The target is a TetR family transcriptional regulator from Mycobacteriales, a member of a large group of helical bacterial DNA-binding proteins.

Target sequence: MATTVRREDYFDAALAILATNDHAGLKQARLCSHLEVTTGSFYNYFESWAQFKTEFLQHWLESQTLQLAAAARLEGSMTRRLRLLVEFACSLPHSAESAIRGWSHSDSGVHEVQSEVDDLRYAVVAEAVAQYLGSRDQAERFARLALYTLVGYQQTVPLQDVSSLRWSLAYLLGTLLPAEEAAGLFPPDSFPPNIGTSGFEVSNPETSNPEASDSEASA

The site of interest is mostly helical and lies mainly between target residues S63 and L92, where nonpolar side chains mix with polar and charged ones. The binder is a 67-residue minibinder with four helices.

Starting binder: MSFERILDLIDAFFGGDPEIRSKLEALFEDADPDGAGVKEVLKDFLREYPHHPSLRALYLILALRSE

Modelled complex:
Amino acid sequence: MATTVRREDYFDAALAILATNDHAGLKQARLCSHLEVTTGSFYNYFESWAQFKTEFLQHWLESQTLQLAAAARLEGSMTRRLRLLVEFACSLPHSAESAIRGWSHSDSGVHEVQSEVDDLRYAVVAEAVAQYLGSRDQAERFARLALYTLVGYQQTVPLQDVSSLRWSLAYLLGTLLPAEEAAGLFPPDSFPPNIGTSGFEVSNPETSNPEASDSEASA
Amino acid sequence: MSFERILDLIDAFFGGDPEIRSKLEALFEDADPDGAGVKEVLKDFLREYPHHPSLRALYLILALRSE
Repeated sequence: MATTVRREDYFDAALAILATNDHAGLKQARLCSHLEVTTGSFYNYFESWAQFKTEFLQHWLESQTLQLAAAARLEGSMTRRLRLLVEFACSLPHSAESAIRGWSHSDSGVHEVQSEVDDLRYAVVAEAVAQYLGSRDQAERFARLALYTLVGYQQTVPLQDVSSLRWSLAYLLGTLLPAEEAAGLFPPDSFPPNIGTSGFEVSNPETSNPEASDSEASA
Repeated sequence: MSFERILDLIDAFFGGDPEIRSKLEALFEDADPDGAGVKEVLKDFLREYPHHPSLRALYLILALRSE
């Protein structure tokens, strides 16, 4: 029984409700019922449902995009930063995010925040890849592909296990890395896609193991 | 990874949530600073807060650094 409910608990409850009941289920009564609190408790933190919605969406943008981007920048190794971005993307609340994107089609305020999130996520990946490659043009193309992969994953019906997203993003990241390091993105008994996708090639291009030691995941 | 670096990461993720920060700092006092003990502390903490994306992000940062 949650008798001491914090402001952030309301935002977490909203994500949980979105994940299970879509945006149609996100109502004040269900939020308070989920948290086992009275409507009066809601008004200790929020003046209105509209204010809650605005603050929730801003919190989602901050916690699931800006804070993760800032955390990735703490990693000085560019390879580890790229690998982190993959893992951060996989850690996102995918069912809730699918619901928010659906909501954006019918609500202009949600649409605006969704557009900001998409732009910021693109920019985070493009920045990291540009620093790694030294090419802005290639980094922007890569960042678009990574963003489309995440968004496409989130829109499949039903939502697939996150291992499929991880595999797809690891595949993309592997195109940026030396072959030996790219192979290390997958479990040992996995079939890495960059070493013999044609089926008749038995290519195992052993590259030397230079310390292109930076690896970060795309978001 | 040094204990100071772990504290810097906790500040980056949880500086605005002093209860979670205090719990993490207390748990890390007994942890092995080389990452294995720290990762087990974070896994235990994630069992208590399984839907906290910042805890998972911190765990992933530490896990990748210990490779």

All structures and outcomes here come from computation, and no affinity has been measured. Each step mutates the current lead, the best design so far. That is initially the starting binder, which has no reliable predicted position on the target.

## Step 1: R5L+E19W+R65K+E67N

Given R5L+E19W+R65K+E67N, the binder is predicted to bind worse than the current lead. Two charged residues in binder helices 1 and 2 become hydrophobic, helix 4 trades arginine for lysine, and the last residue loses its acidic side chain. Neither design docks convincingly, so contacts cannot explain the decline. The mutations are dropped.

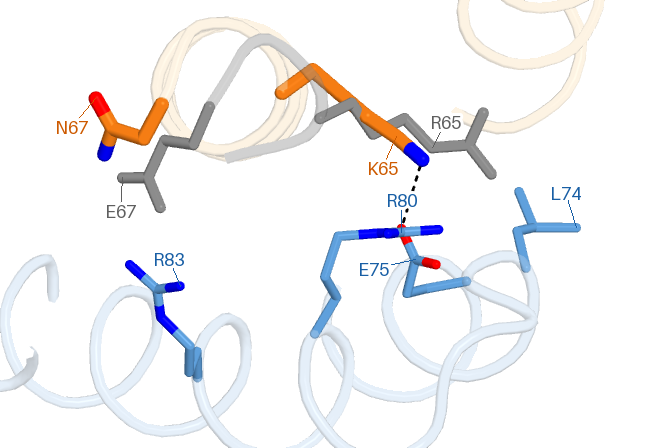
R65K and E67N with target L74, E75, R80 and R83; in the close-ups, old side chains are gray, new ones orange and target residues blue. Throughout, dashed lines are the polar contacts of just the one model drawn; a bond that most other predictions lack is treated as absent in the text.

## Step 2: R5Q+L9M+A12V+I61V

With R5Q+L9M+A12V+I61V in place, modelled binding is about the same. These are fairly mild substitutions: helix 1 loses a charge and reshapes two nonpolar side chains, while helix 4 loses a methyl group. The placement remains uncertain, and the starting design stays the current lead.

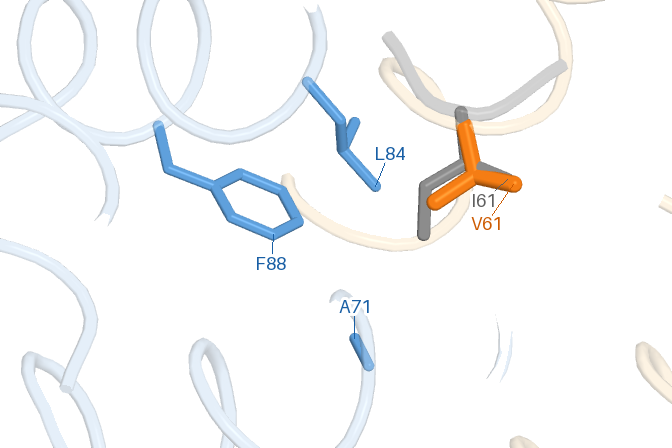
I61V with target A71, L84 and F88.

## Step 3: L9Y+F13N+R56E+I61T

The binder with L9Y+F13N+R56E+I61T is predicted to underperform the current lead. Three hydrophobic positions in helices 1 and 4 gain polar groups, and position 56 reverses its charge. Losing nonpolar surface could hurt folding or docking, but there is no dependable pose to check that against. We discard the set.

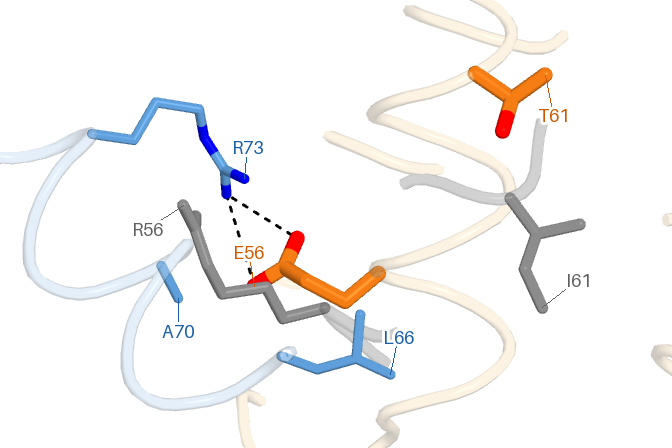
R56E and I61T with target L66, A70 and R73, the old binder laid onto the new pose.

## Step 4: R56N

R56N is expected to weaken binding. A long, positive side chain in helix 4 becomes a short, neutral one that is less comfortable in a helix. Either reach or helix stability could be involved, though neither model is trustworthy enough to say. R56 stays.

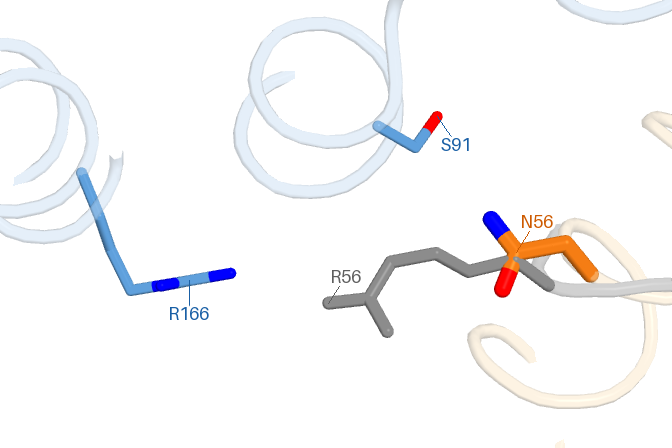
R56N with target S91 and R166.

## Step 5: I61V

With I61V alone, the binder is predicted to bind worse. Valine keeps the branched shape of isoleucine but offers less hydrophobic surface on helix 4. The same mutation was part of the neutral set in step 2, so its companions may have compensated, although comparisons between poorly docked designs are shaky. I61 is retained.

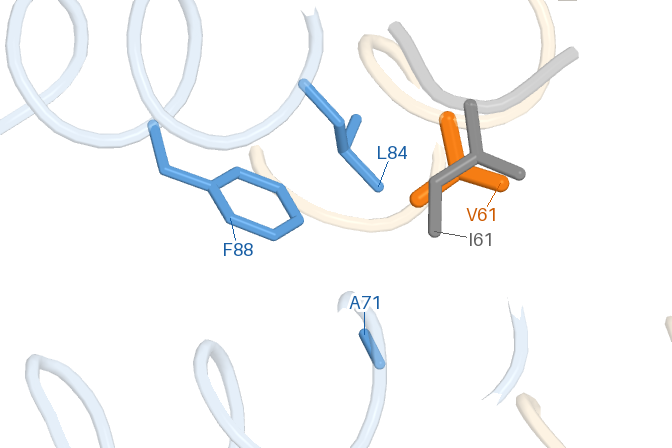
I61V with target A71, L84 and F88.

## Step 6: A57V+L60F+I61V+R65P

The A57V+L60F+I61V+R65P variant is expected to fall short of the current lead. All four mutations lie in helix 4: two add bulk, one trims it, and proline removes a backbone hydrogen-bond donor near the helix end. No credible complex emerges to single out a cause, and none is kept.

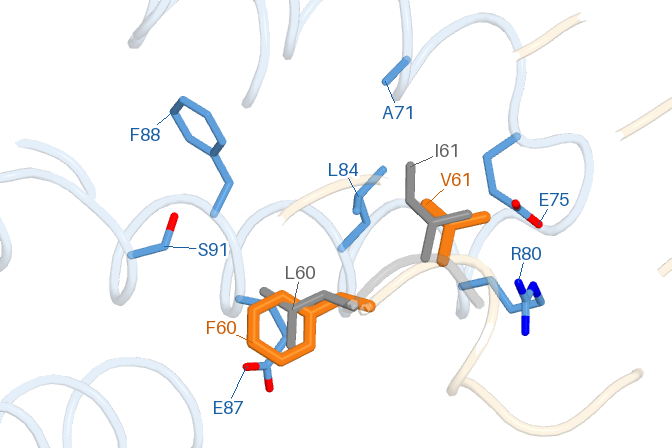
L60F and I61V with target residues including L84, E87, F88 and S91.

## Step 7: L9F+P53M+A57W+I61D

If the binder receives L9F+P53M+A57W+I61D, it is expected to bind worse. Helix 1 gains an aromatic ring, while helix 4 gains two large side chains and a charge at a formerly hydrophobic position. Crowding or an awkwardly placed charge is conceivable, but the docking is too uncertain to tell. The current lead stands.

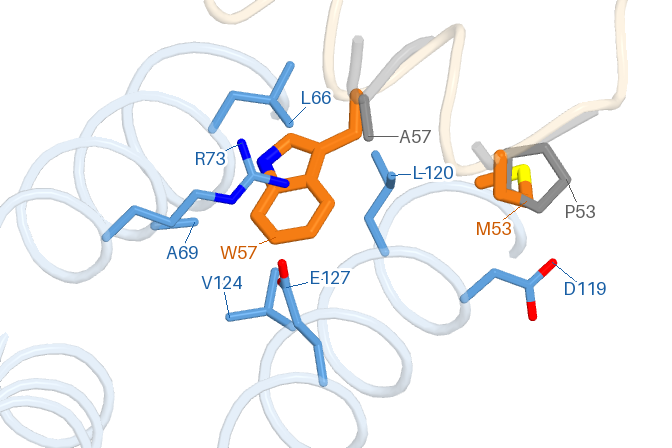
A57W and P53M with target residues including L66, R73, L120 and V124, the old binder laid onto the new pose.

## Step 8: R56H+L60N+L64V+R65M

With R56H+L60N+L64V+R65M, the predicted result is weaker binding. Helix 4 gives up two arginines, one leucine turns polar and another shrinks. Charge and hydrophobic shape change together, again without a settled pose, so we cannot separate their effects. The set is rejected.

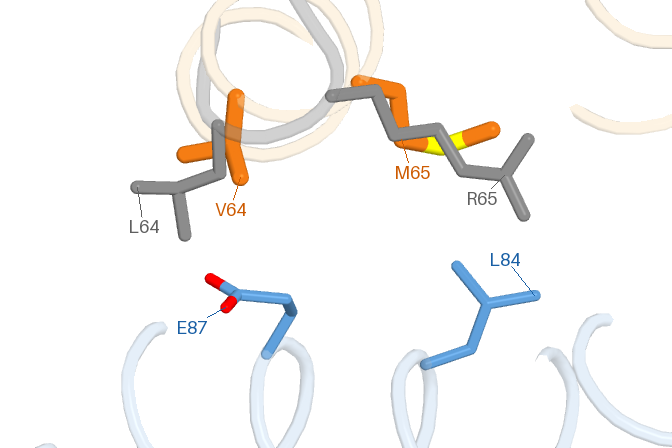
L64V and R65M with target L84 and E87, the old binder laid onto the new pose.

## Step 9: I61Y

The binder with I61Y is predicted to trail the current lead. Tyrosine puts a broad ring and a hydroxyl on helix 4. Since the smaller valine also does worse alone, this position may prefer the size and shape of isoleucine, though no reliable contacts support that inference. I61 stays.

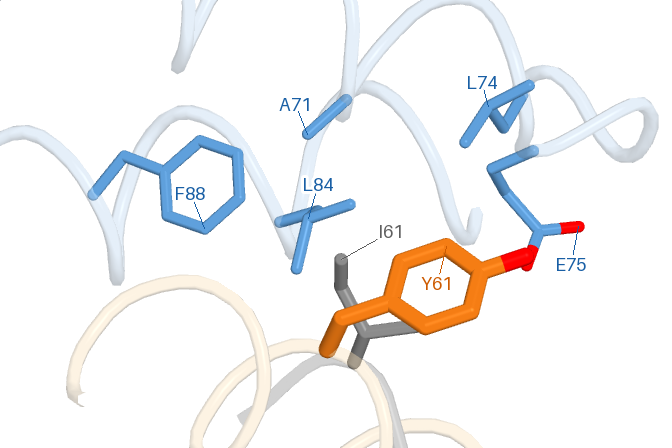
I61Y with target A71, L74, E75, L84 and F88.

## Step 10: L60M

L60M is expected to reduce binding. Methionine keeps this helix 4 position hydrophobic but replaces a branched side chain with a more flexible one. The binder still finds no definite placement, which leaves the loss unexplained. We keep L60.

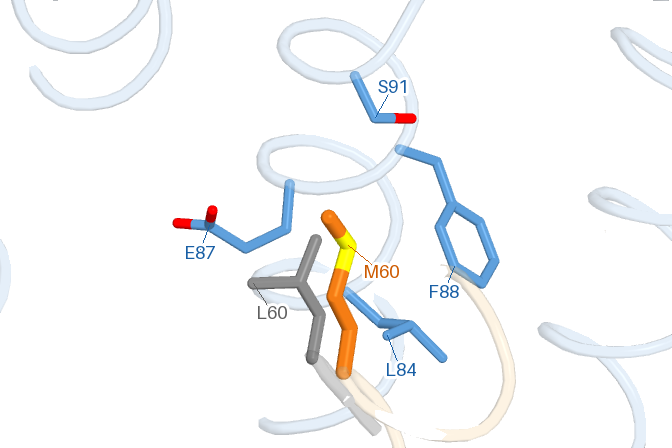
L60M with target L84, E87, F88 and S91.

## Step 11: R5M+E19N+S54G+R65L

Carrying R5M+E19N+S54G+R65L, the binder is predicted to bind less well. Three charges disappear from helices 1, 2 and 4, and glycine may loosen the beginning of helix 4. The models offer no firm interface to interpret, and the starting design remains the current lead.

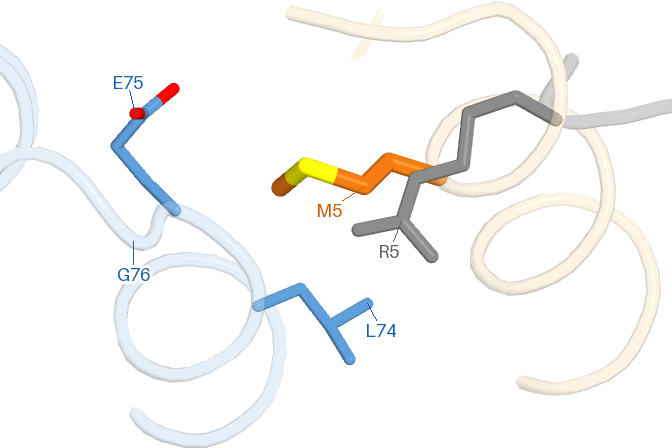
R5M with target L74, E75 and G76.

## Step 12: F13L

The binder with F13L is predicted to outbind the current lead. With phenylalanine there is no reliable pose; with leucine the binder docks, and L13 in helix 1 rests against target A71. An alanine on the target lets a neighboring helix come close, and leucine may fit that narrow space better than a rigid ring. This single mutation is carried forward.

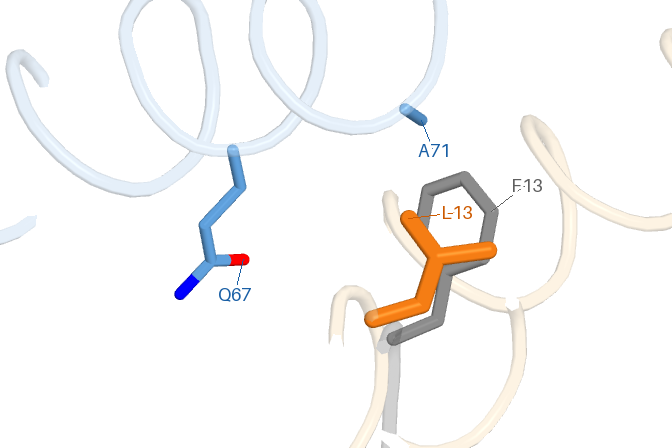
F13L with target Q67 and A71.

## Step 13: A57G

Given A57G, the binder is expected to bind far worse. In the current lead, the methyl group of A57 in helix 4 lies against target F88. Glycine removes that group and makes the backbone more flexible, and the complex loses its well-defined pose. Lost packing and a less stable helix may both contribute. A57 stays.

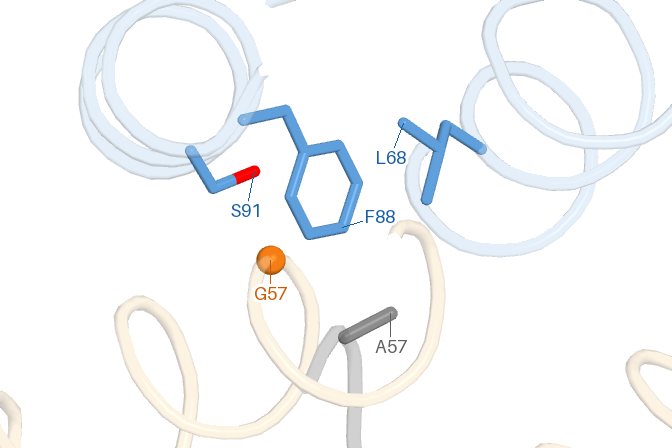
A57G with target L68, F88 and S91, the variant laid onto the earlier design's pose.

## Step 14: K43R+P53M+A63K+L64I

With K43R+P53M+A63K+L64I in place, modelled binding is far better. In helix 4, P53 contacts only target Q64, whereas M53 also reaches L68, F88 and S91. A long, flexible, nonpolar side chain seems well suited to that partly hydrophobic patch. I64 keeps the contacts that L64 makes with target R83 and L84 and adds R80; arginine stems provide nonpolar surface too.

Positions 43 (helix 3) and 63 (helix 4) have no consistent target contact before or after, while binder A12 newly meets target A70. The broader packing could explain the gain, but no mutation is isolated here, and P53M also belonged to the unsuccessful set in step 7. All four enter the current lead.

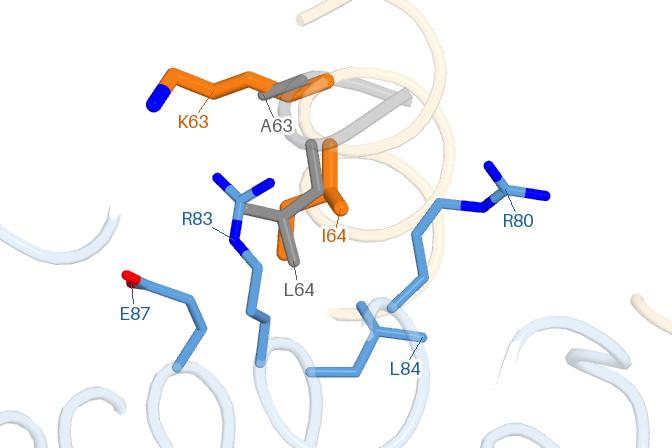
L64I and A63K with target R80, R83, L84 and E87.

## Step 15: L60I

The binder with L60I is expected to roughly match the current lead. Both isomers sit against target E87 and F88 from helix 4, so this spot appears to accept either branching pattern. With no clear gain, the mutation is not adopted.

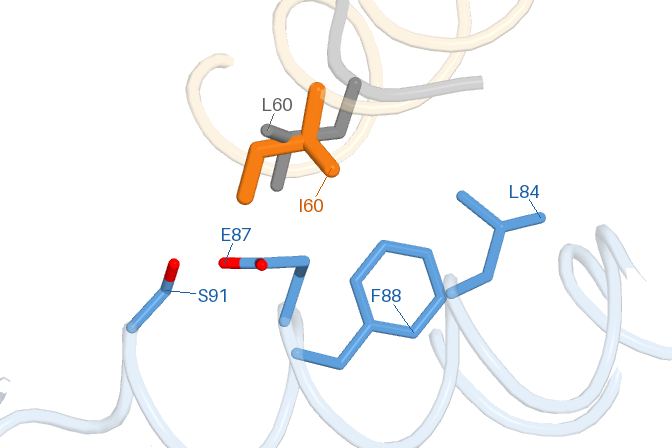
L60I with target L84, E87, F88 and S91.

## Step 16: D32N

D32N is predicted to make binding much worse. This binder loop position makes no persistent contact with the target as either aspartate or asparagine, so the interface does not explain the result. The carboxylate might stabilize the loop or contribute through overall charge, but that is conjecture. D32 is retained.

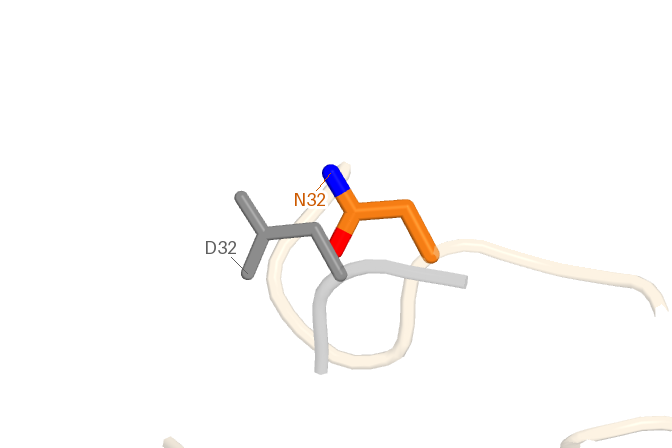
D32N, with no target residue close enough to be drawn.

## Step 17: F28L+H51K+L60I+R65H

With F28L+H51K+L60I+R65H, the binder is predicted to bind better. In helix 4, R65 holds a positive charge close to target R80. H65, probably mostly neutral, instead packs against R80 and hydrogen-bonds to both it and E75, apparently replacing repulsion with favorable contacts. I60 keeps the contacts with E87 and F88. Position 28 in helix 2 has no stable target contact either way, and loop residue K51 loses the faint contact that H51 makes with target D12.

Elsewhere, binder D17 forms a salt bridge with target R6 but also approaches the like-charged E8. Binder E19 now lies against R6, and binder D8 loses contact with target L74. R65H offers an attractive explanation, and L60I was neutral alone, but the gain belongs to the set. All four are kept.

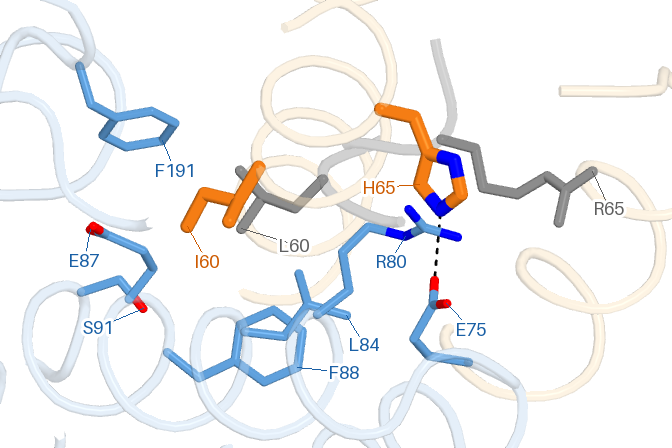
L60I and R65H with target residues including E75, R80, E87 and F88.

## The resulting design

The best design overall comes from step 17 and carries F13L+F28L+K43R+H51K+P53M+L60I+A63K+L64I+R65H. It has a confidently modelled interface and is predicted to bind far better than the start.

Final binder: MSFERILDLIDALFGGDPEIRSKLEALLEDADPDGAGVKEVLRDFLREYPKHMSLRALYIILKIHSE

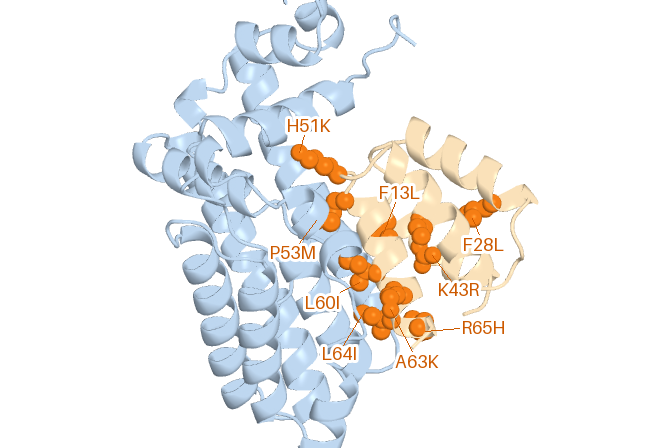
The whole final complex, with the target pale blue, the binder pale orange and side chains that differ from the start as orange spheres.

## What this target wants

The predictions favor a largely nonpolar face on binder helix 4. M53 reaches target Q64, L68, S91 and L92, A57 fits against F88, and I60, I61 and I64 together cover L84, F88 and the neighboring R80, R83 and E87. That suggests a long, flexible side chain at 53, alanine at 57, leucine or isoleucine at 60, and isoleucine at 61 and 64. Helix 1 adds L9, A12 and L13 against target Q67, A70, A71 and L74, with leucine preferred to phenylalanine at 13.

Around this core, the model favors complementary polar groups. Binder H65 hydrogen-bonds to target E75 and R80, S54 to Q67, and R56 and K63 to the backbone of S91 and S190, respectively. Binder D17 and E67 form salt bridges with target R6 and R83, while E19 and I20 also rest on R6. Most of these contacts were not tested individually.

The predictions argue most strongly against glycine at binder position 57 and asparagine at 32, even though the latter makes no steady target contact. A positive charge beside target R80 also looks unfavorable. R56N, L60M, I61V and I61Y are weaker warnings, since each was judged before the binder had a reliable pose.